The target is the PTS sugar transporter subunit IIA from Bacillota.

Target sequence: MFGFLKKITESKIYAPVKGVCLPLSEVNDRVFSSKMMGEGVAFRFDGDEIFAPCSGEVIMIASTKHALGIRAENGTEVLLHIGLETVNLQGQGFEVLVQAHDKVKAHQPIVRINRKLMDDQKIDLILPMVITNTSDYEIKKYGEAQAVTCDSVVMETLKR

Starting binder sequence: MKKKYILDGEEVEITEESEKKLREVVKKEVVGASDETISNIIKLFMREYGGKSIKEIKEIIKKQ

Folding the sequences together gives this model.
């Protein structure tokens, strides 16, 4: 029964930054605020490092480095989108610390940003984090309108 | 059946045939993602024009 005991049905999804957790309705981009991409939360933050919100596998790094996808151990697929309109930076100001297919652990640094460049360009650095495969998972959200650290659980997903 | 997406701030409808082509474009950027995630990333790519596939996405929509 070791295989059954290793079957993971739950995942804790942590804040990927130290900052403030916000509802998706606070994102000034309808693709996120209307939940077209899925259920989730967003963050405002002051730091320049972004951390893996869960242990799992990197399944996407946008060619412009502004978005990353991670599959958690229970199969939940999590998208991090760093700032708004940041596709237009064409990769400038992003240092991706991982590669597609890499296994990562929760709290591991995955991206560094050049915050000075972002500020000079007047980038809105809100960070939506969404579950993009919600149909097979029950999702609980925590911490909206609250300060968070990378140790704060902001979502839990349970495979149905 | 047609699905609604956002392109340059406007709602558009795409056919199932066009969606299949868009899925292939997205699959160039992702590894092993579920079909549901790929469908949702199409919405993002149509919003944003990500990567080298941006012109290809616009051509698919124009031809439907």
């Amino acid at each position: 029964m070791f295989g059954f005991l290793k079957k993971i049905t739950e995942s804790k999804i942590y804040a990927p930054v130290k900052g403030v957790c916000l509802p998706l309705s606070e994102v000034n981009d309808r693709v996120f605020s209307s939940k077209m991409m899925g259920e989730g939360v967003a963050f405002r933050f002051d730091g320049d490092e972004i951390f893996a919100p869960c242990s799992g596998e990197v399944i996407m790094i946008a060619s412009t480095k502004h978005a990353l996808g991670i599959r958690a151990e229970n199969g939940t697929e999590v998208l991090l989108h760093i700032g708004l309109e940041t596709v237009n930076l064409q990769g400038q100001g992003f240092e991706v610390l991982v590669q597609a297919h890499d296994k990562v652990k929760a709290h591991q640094p995955i991206v560094r940003i050049n915050r000075k460049l972002m500020d000079d360009q007047k980038i809105d650095l809100i960070l939506p984090m969404v579950i993009t495969n919600t149909s097979d998972y029950e999702i609980k959200k925590y911490g909206e309108a609250q300060a968070v650290t990378c140790d704060s659980v902001v979502m839990e997903t349970l495979k149905r | 059946m047609k699905k609604k997406y956002i392109l340059d701030g406007e709602e558009v409808e795409i056919t199932e045939e066009s969606e299949k082509k868009l899925r292939e474009v997205v699959k160039k950027e992702v590894v092993g993602a579920s079909d549901e995630t790929i469908s949702n990333i199409i919405k993002l790519f149509m919003r944003e024009y990500g990567g080298k596939s941006i012109k290809e996405i616009k051509e698919i929509i124009k031809k439907q």

Every structure and every binding outcome described here is a computer prediction; none has been measured in a laboratory.

The first design carries four mutations, Val25Ala + Asn40Ala + Arg47Ser + Lys58Leu. It is predicted to bind more tightly than the starting binder, so all four are carried forward and it becomes the incumbent. Positions 40 and 47 lie on the binder's second helix and touch the target. Asn40 rests against the target's Met37, and its side chain hydrogen-bonds to the backbone of Thr132; Ala40 gives up that bond but sits against both residues. Arg47 forms a salt bridge with the target's Asp29 and touches Val31, and Ser47 keeps only the Val31 contact. Positions 25, on the first helix, and 58, on the third, have no lasting contact with the target before or after. Elsewhere, the binder's Val31 gains a backbone hydrogen bond to the target's Arg71, while Glu29 loses its bond to the backbone of Ser63. A small, nonpolar Ala40 probably suits the surface around Met37, but with four changes made together, none can be given the credit.

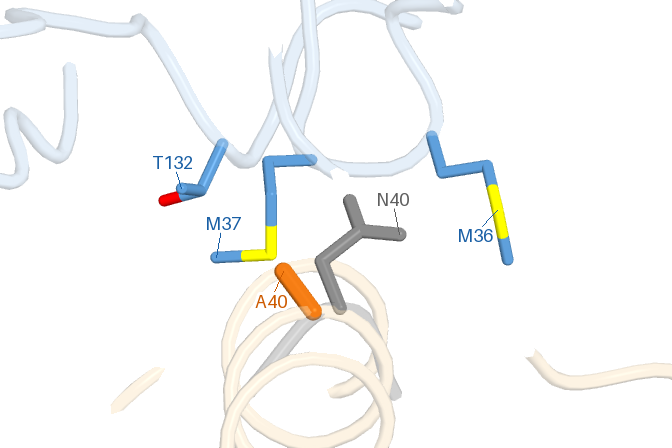
Asn40Ala beside the target's Met36, Met37 and Thr132, with the old side chain in gray, the new one in orange and the target's residues in blue. In every panel, a dashed line is a polar contact in that particular model; the description keeps to bonds found in a majority of the models.

Ala40Leu + Leu44Ser + Ser47Tyr + Glu48Gln, all on the second helix, make up the next design. It is predicted to bind far more weakly, and the incumbent stays. Leu40 still touches Met37 and Thr132, and Tyr47 reaches Arg30, Val31 and Met36 on the target. The losses are at the other two positions. Leu44 lies against Phe32, Met37 and His81, but Ser44 keeps only Met37. Glu48 hydrogen-bonds to His66 and His81 and also rests on His66 and Val87, whereas Gln48 touches nothing lastingly. The whole binder also shifts on the target. One plausible reason is that serine is too small and polar to replace leucine against these largely nonpolar neighbors, though the group of four does not isolate it.

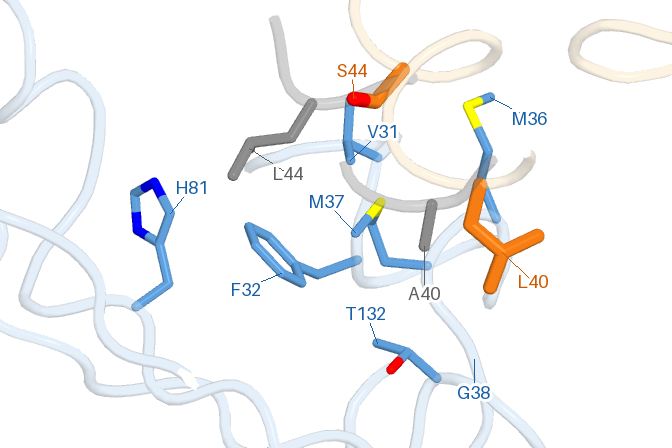
Leu44Ser and Ala40Leu beside the target's Val31, Phe32, Met36, Met37, Gly38, His81 and Thr132.

Another design combines Glu11Arg + Glu29Ala + Ser34Lys + Glu36Phe. Its predicted binding is far weaker than the incumbent's, and none of the four is kept. In the incumbent, Glu11, on the second strand, pairs with the target's Arg30, and Glu29 makes only slight contact with Ile59 and Met60. Ser34, in the loop before the second helix, hydrogen-bonds to Glu77 through both its backbone and its side chain. Glu36, at the start of that helix, bonds to Ser135 and to the backbone of Thr134 and Ser135, and lies against Asn133. The model finds no dependable placement for the mutant, so its new contacts cannot be read. Glu11Arg would set a positive charge near the positive Arg30, which may contribute, but the four effects cannot be separated.

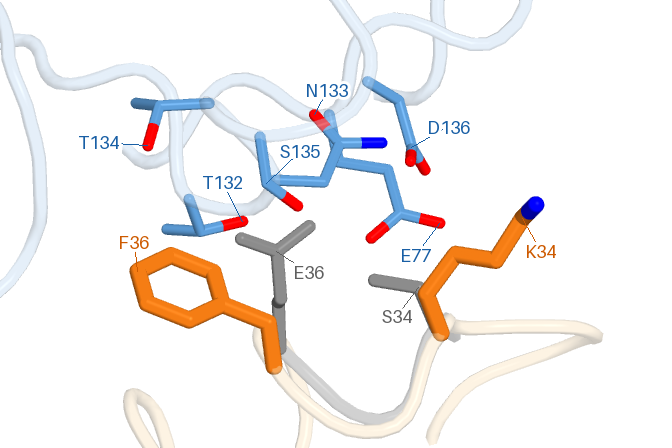
Glu36Phe and Ser34Lys beside the target's Glu77, Thr132, Asn133, Thr134, Ser135 and Asp136.

Tyr5Ile is a single mutation on the binder's first strand. It is predicted to bind about as tightly as the incumbent, which remains unchanged. Tyr5 only grazes the target's Met36, and Ile5 has no lasting contact at all. So little is at stake here that the loss of an aromatic ring probably matters little.

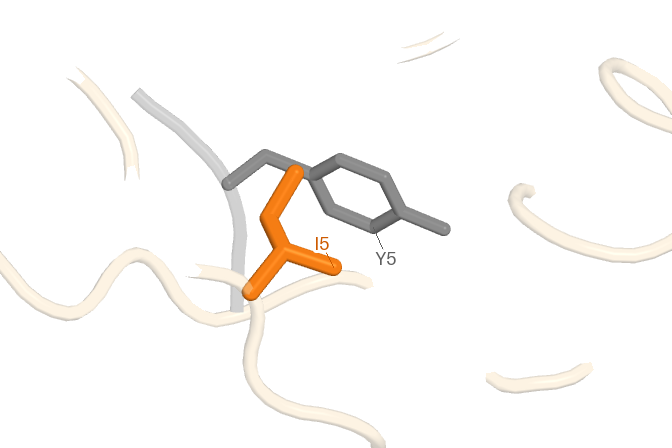
Tyr5Ile, with the old binder laid onto the new pose and no target residue close enough to be drawn.

Next come Gly9Gln + Lys43Tyr + Glu48Thr + Tyr49Ile. This design is predicted to bind far more weakly, and the incumbent stands. Four contacts are put at risk. The backbone of Gly9, in a loop, hydrogen-bonds to the target's Arg30. The Lys43 side chain bonds to the backbone of Met36 and lies along that residue. Glu48 holds His66 and His81, and Tyr49, just past the second helix, covers part of Val87. No trustworthy pose emerges for the mutant, so the fate of each contact is unknown. Threonine is shorter than glutamate and carries no charge, so it may be a poor stand-in near the two histidines, but the other three changes could matter as much.

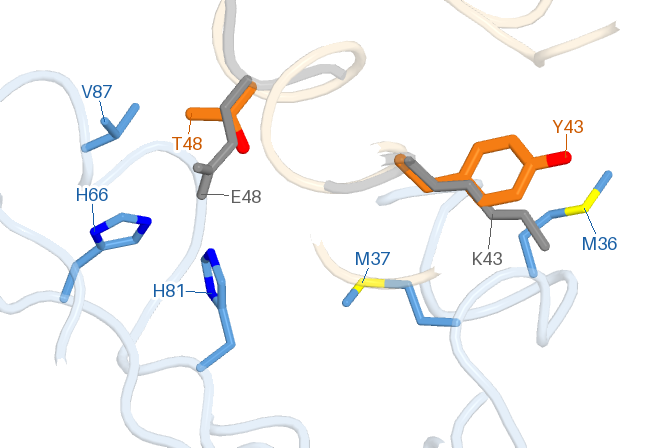
Lys43Tyr and Glu48Thr beside the target's Met36, Met37, His66, His81 and Val87.

Ala33Val + Lys43Ile + Leu44Glu + Glu48Asp follow. Again the predicted binding is far weaker, and nothing is carried forward. Ala33, in the loop, makes only light contact with the target's Ile59, Arg71 and Glu77. The other three positions lie along the second helix, where Lys43 meets Met36, Leu44 fills in against Phe32, Met37 and His81, and Glu48 engages His66, His81 and Val87. The mutant's position on the target is too uncertain for its contacts to be described. Leu44Glu puts a charge where a nonpolar side chain met Phe32 and Met37, a likely but unproven source of trouble within the group.

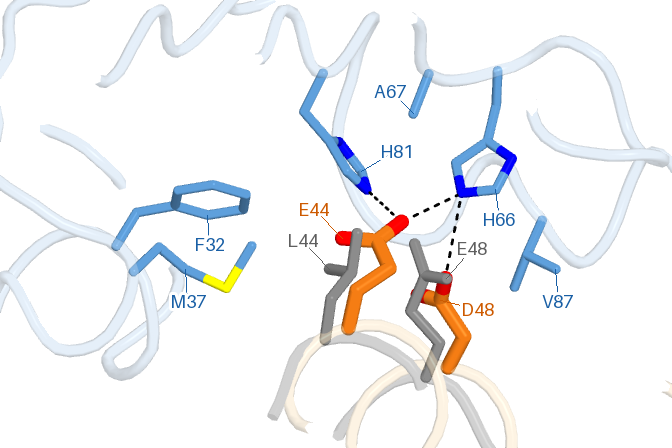
Leu44Glu and Glu48Asp beside the target's Phe32, Met37, His66, Ala67, His81 and Val87.

Ser34Asp changes one loop residue. It is predicted to bind more weakly than the incumbent, which keeps its serine. Ser34 hydrogen-bonds to the target's Glu77 through both backbone and side chain. Asp34 keeps the backbone bond and gains contact with Asn133, but its side chain no longer bonds to Glu77. Two negative charges now lie close together, and their repulsion probably accounts for the predicted loss.

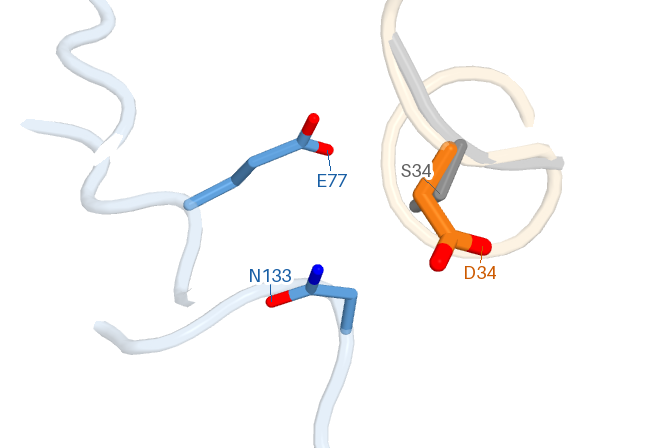
Ser34Asp beside the target's Glu77 and Asn133.

Gly50Pro is a single mutation in the loop after the second helix. This design is predicted to bind more tightly, so Pro50 joins the four earlier mutations in a new incumbent. Neither Gly50 nor Pro50 has a lasting contact with the target, and the only change nearby or elsewhere is that Gln64 no longer rests against Ser63. The contacts therefore do not explain the gain. Proline is stiffer than glycine, so the mutation may help hold the loop in a suitable shape, but that remains a guess.

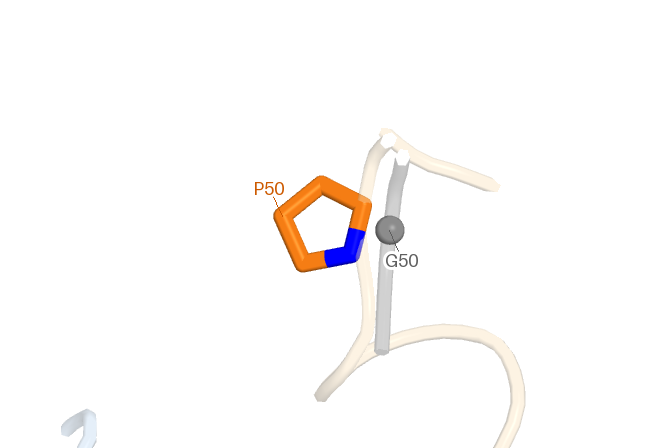
Gly50Pro, with no target residue close enough to be drawn.

Val31Gln alters the loop that leads into the second helix. The prediction is about level with the incumbent, and Val31 stays. This is surprising, because Val31 forms backbone hydrogen bonds with the target's Ile59 and Arg71 and lies against Ile59 and His101, while Gln31 keeps none of these contacts. Nothing in the modelled interface shows what makes up for the loss. A residue with many contacts is evidently not always one on which the prediction depends.

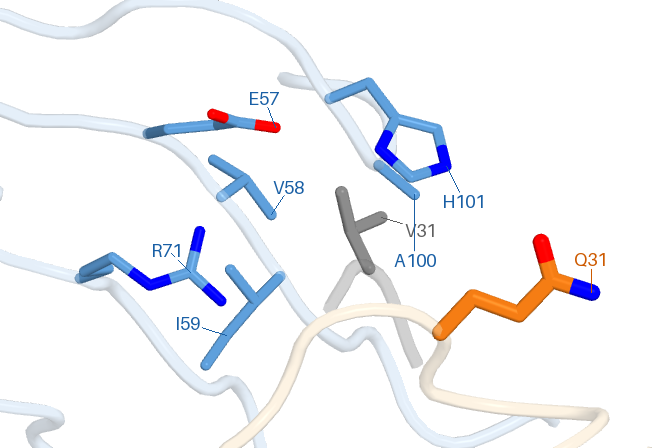
Val31Gln beside the target's Glu57, Val58, Ile59, Arg71, Ala100 and His101.

With Lys43Glu, a side chain on the second helix changes from positive to negative. The design is predicted to bind about as tightly as the incumbent, and Lys43 is retained. The lysine's hydrogen bond to the backbone of Met36 disappears, but Glu43 still touches Met36 and also reaches the target's Val31. The bond seems dispensable here, perhaps because the contact with Met36 survives.

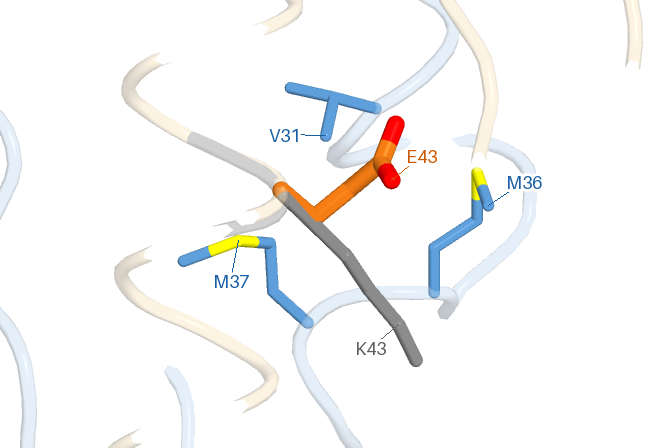
Lys43Glu beside the target's Val31, Met36 and Met37.

The next design brings together Gly32His + Ala33Val + Thr37Ser + Ser47Tyr. It is predicted to bind far more weakly, and the incumbent is unchanged. Locally, much is preserved: His32 keeps the backbone hydrogen bond to the target's Arg71, Val33 settles against Ile59, Ser37 still bonds to Glu77 and Thr132, and Tyr47 adds a bond to Asp29 while keeping its contact with Val31. Ser37 does lose its packing against Thr132. Farther away, Leu44 loses Phe32, and the Gly9 backbone bond to Arg30 breaks, even as Asp8 forms a salt bridge with that same arginine. The added bulk at positions 32, 33 and 47 may push the binder out of its best fit, though the group cannot show which change is responsible.

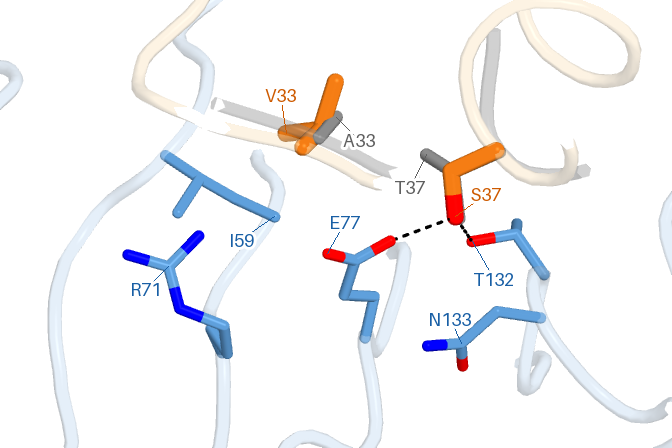
Thr37Ser and Ala33Val beside the target's Ile59, Arg71, Glu77, Thr132 and Asn133.

Ile6Met is a mutation on the first strand. Its predicted binding is about the same as the incumbent's, so Ile6 remains. Both side chains rest against the target's Met36. One nonpolar side chain replaces another of similar size, which probably explains why so little changes.

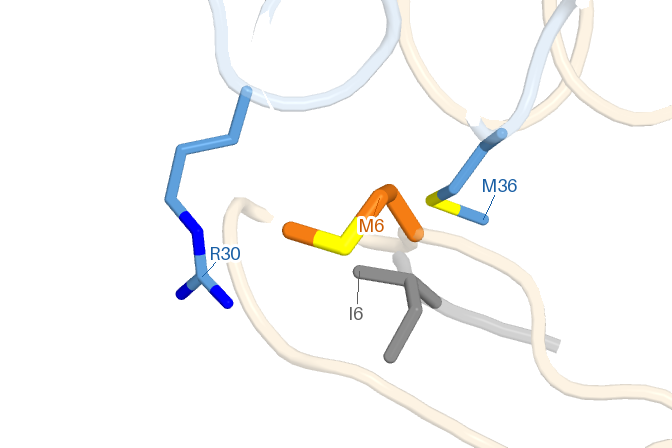
Ile6Met beside the target's Arg30 and Met36.

Ser34Tyr returns to the loop position next to Glu77. It is predicted to bind far more weakly, and Ser34 stays in the incumbent. Tyr34 has no lasting contact with the target, so both hydrogen bonds to Glu77 are gone. The binder shifts as well, and Glu36 loses its packing on Ser135, Ile41 its contact with Met60, and Gln64 its bond to the backbone of Ser63. The ring is probably too large for the space that serine occupies.

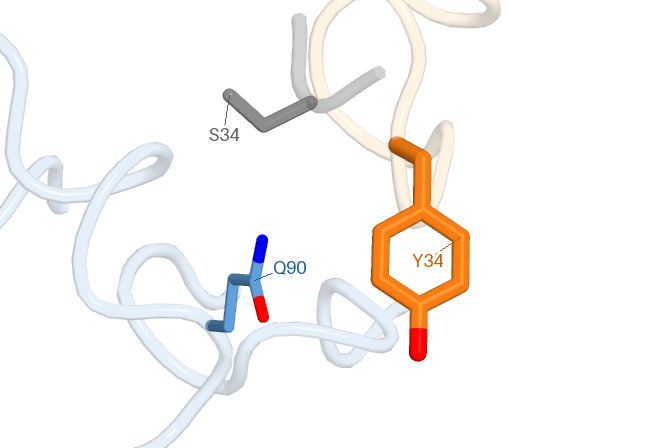
Ser34Tyr beside the target's Gln90, with the old binder laid onto the new pose.

Val30Phe enlarges a loop residue that sits against the target's Met60. The design is predicted to bind more weakly, and the incumbent keeps valine. Phe30 still touches Met60, but the neighboring Val31 loses its backbone bonds to Ile59 and Arg71 and its packing on Ile59. Those losses cannot be the whole story, since Val31Gln gives them up with little predicted effect. The bulk of the ring may strain the loop in a way the contacts do not show.

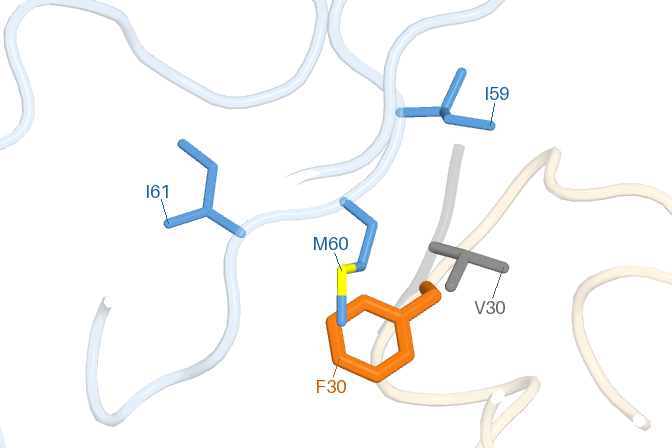
Val30Phe beside the target's Ile59, Met60 and Ile61.

Ala40Leu, seen earlier among four mutations, is now tried alone. It is predicted to bind far more weakly, so Ala40 is kept. Leu40 touches the same two target residues as alanine, Met37 and Thr132. The losses lie around it: Glu36 no longer packs against Ser135, Lys43 loses its bond to the backbone of Met36, and Gln64 loses its bond to the backbone of Ser63. Leucine is probably too big for this spot and disturbs the fit nearby. This single change is enough for a large predicted loss, so it may account for much of the earlier group's result.

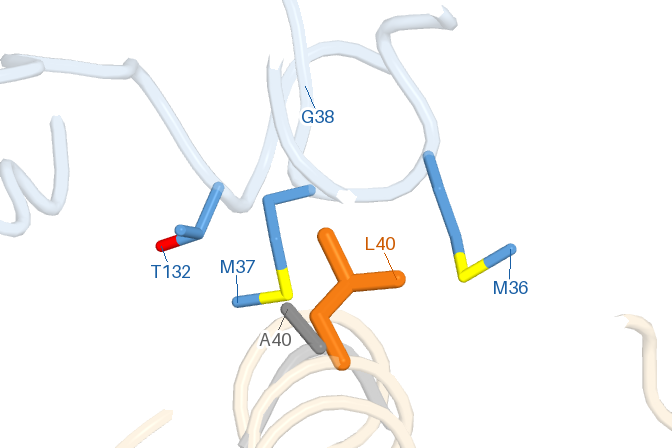
Ala40Leu beside the target's Met36, Met37, Gly38 and Thr132.

Glu48Lys reverses a charge on the second helix. It is predicted to bind far more weakly than the incumbent, which retains glutamate. Glu48 hydrogen-bonds to His66 and His81 and rests on His66 and Val87. Lys48 loses all of this and instead forms a salt bridge with the target's Glu85. Contacts also rearrange at a distance, with Ile41 leaving Met60 and Gly9 losing its backbone bond to Arg30. The new salt bridge apparently does not make up for the lost hold on the histidines.

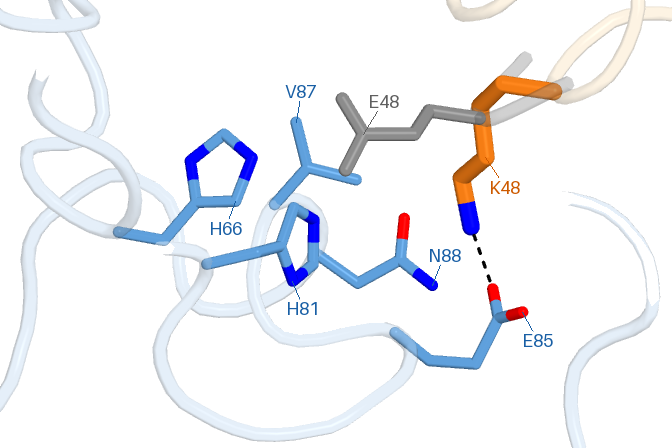
Glu48Lys beside the target's His66, His81, Glu85, Val87 and Asn88.

Val30Ala + Val31Gly + Ala40Ile + Glu48Pro are combined in another design. Its predicted binding is far weaker, and the incumbent stands. The mutations bear on the contacts of Val30 with Met60, of Val31 with Ile59, Arg71 and His101, of Ala40 with Met37 and Thr132, and of Glu48 with the two histidines and Val87. The model cannot place this binder with confidence, so no new contacts can be given. Proline cannot supply the charged side chain of Glu48 and tends to disrupt a helix, which may weigh heavily, but Ala40Ile also adds bulk where leucine already fared badly.

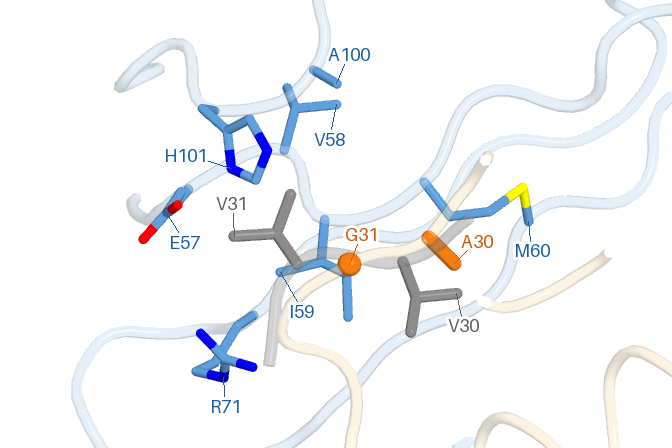
Val31Gly and Val30Ala beside the target's Glu57, Val58, Ile59, Met60, Arg71, Ala100 and His101.

The best design overall is therefore the incumbent that carries Val25Ala, Asn40Ala, Arg47Ser, Gly50Pro and Lys58Leu. It is predicted to bind far more tightly than the starting binder.

Final binder sequence: MKKKYILDGEEVEITEESEKKLREAVKKEVVGASDETISAIIKLFMSEYPGKSIKEILEIIKKQ

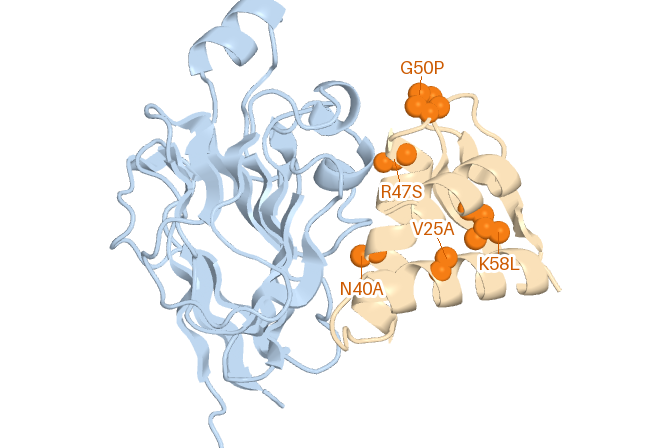
The whole final complex, with the target in pale blue, the binder in pale orange and the side chains that differ from the start shown as orange spheres.

What this target wants, as far as the predictions show, is a closely fitted second helix and a compact loop leading into it. The clearest evidence comes from positions changed alone. Position 34 favors a small, uncharged polar side chain beside Glu77: aspartate brings a like charge, and tyrosine brings too much bulk. Position 40 favors alanine against Met37 and Thr132, and leucine is too large even though it touches the same residues. Position 48 favors glutamate, which engages His66 and His81, and lysine is a poor substitute. Position 30 favors valine over phenylalanine against Met60.

Other positions look important but are less certain, because they change only in groups. Leu44 offers a nonpolar side chain to Phe32, Met37 and His81, and both designs that replace it with something polar or charged are predicted to be far weaker. Glu36 and Thr37 supply hydrogen bonds around Thr132 to Ser135 and are probably best left alone.

Some positions are forgiving. Tyr5, Ile6, Val31 and Lys43 each accept the one single mutation tried there with little predicted change, even where contacts are lost. Position 50 shows the reverse, since proline improves the prediction without touching the target. The predictions thus favor keeping small residues at 34 and 40, keeping the negative charge at 48, and avoiding added bulk where the fit is already close. They also caution against judging a mutation by its contacts alone.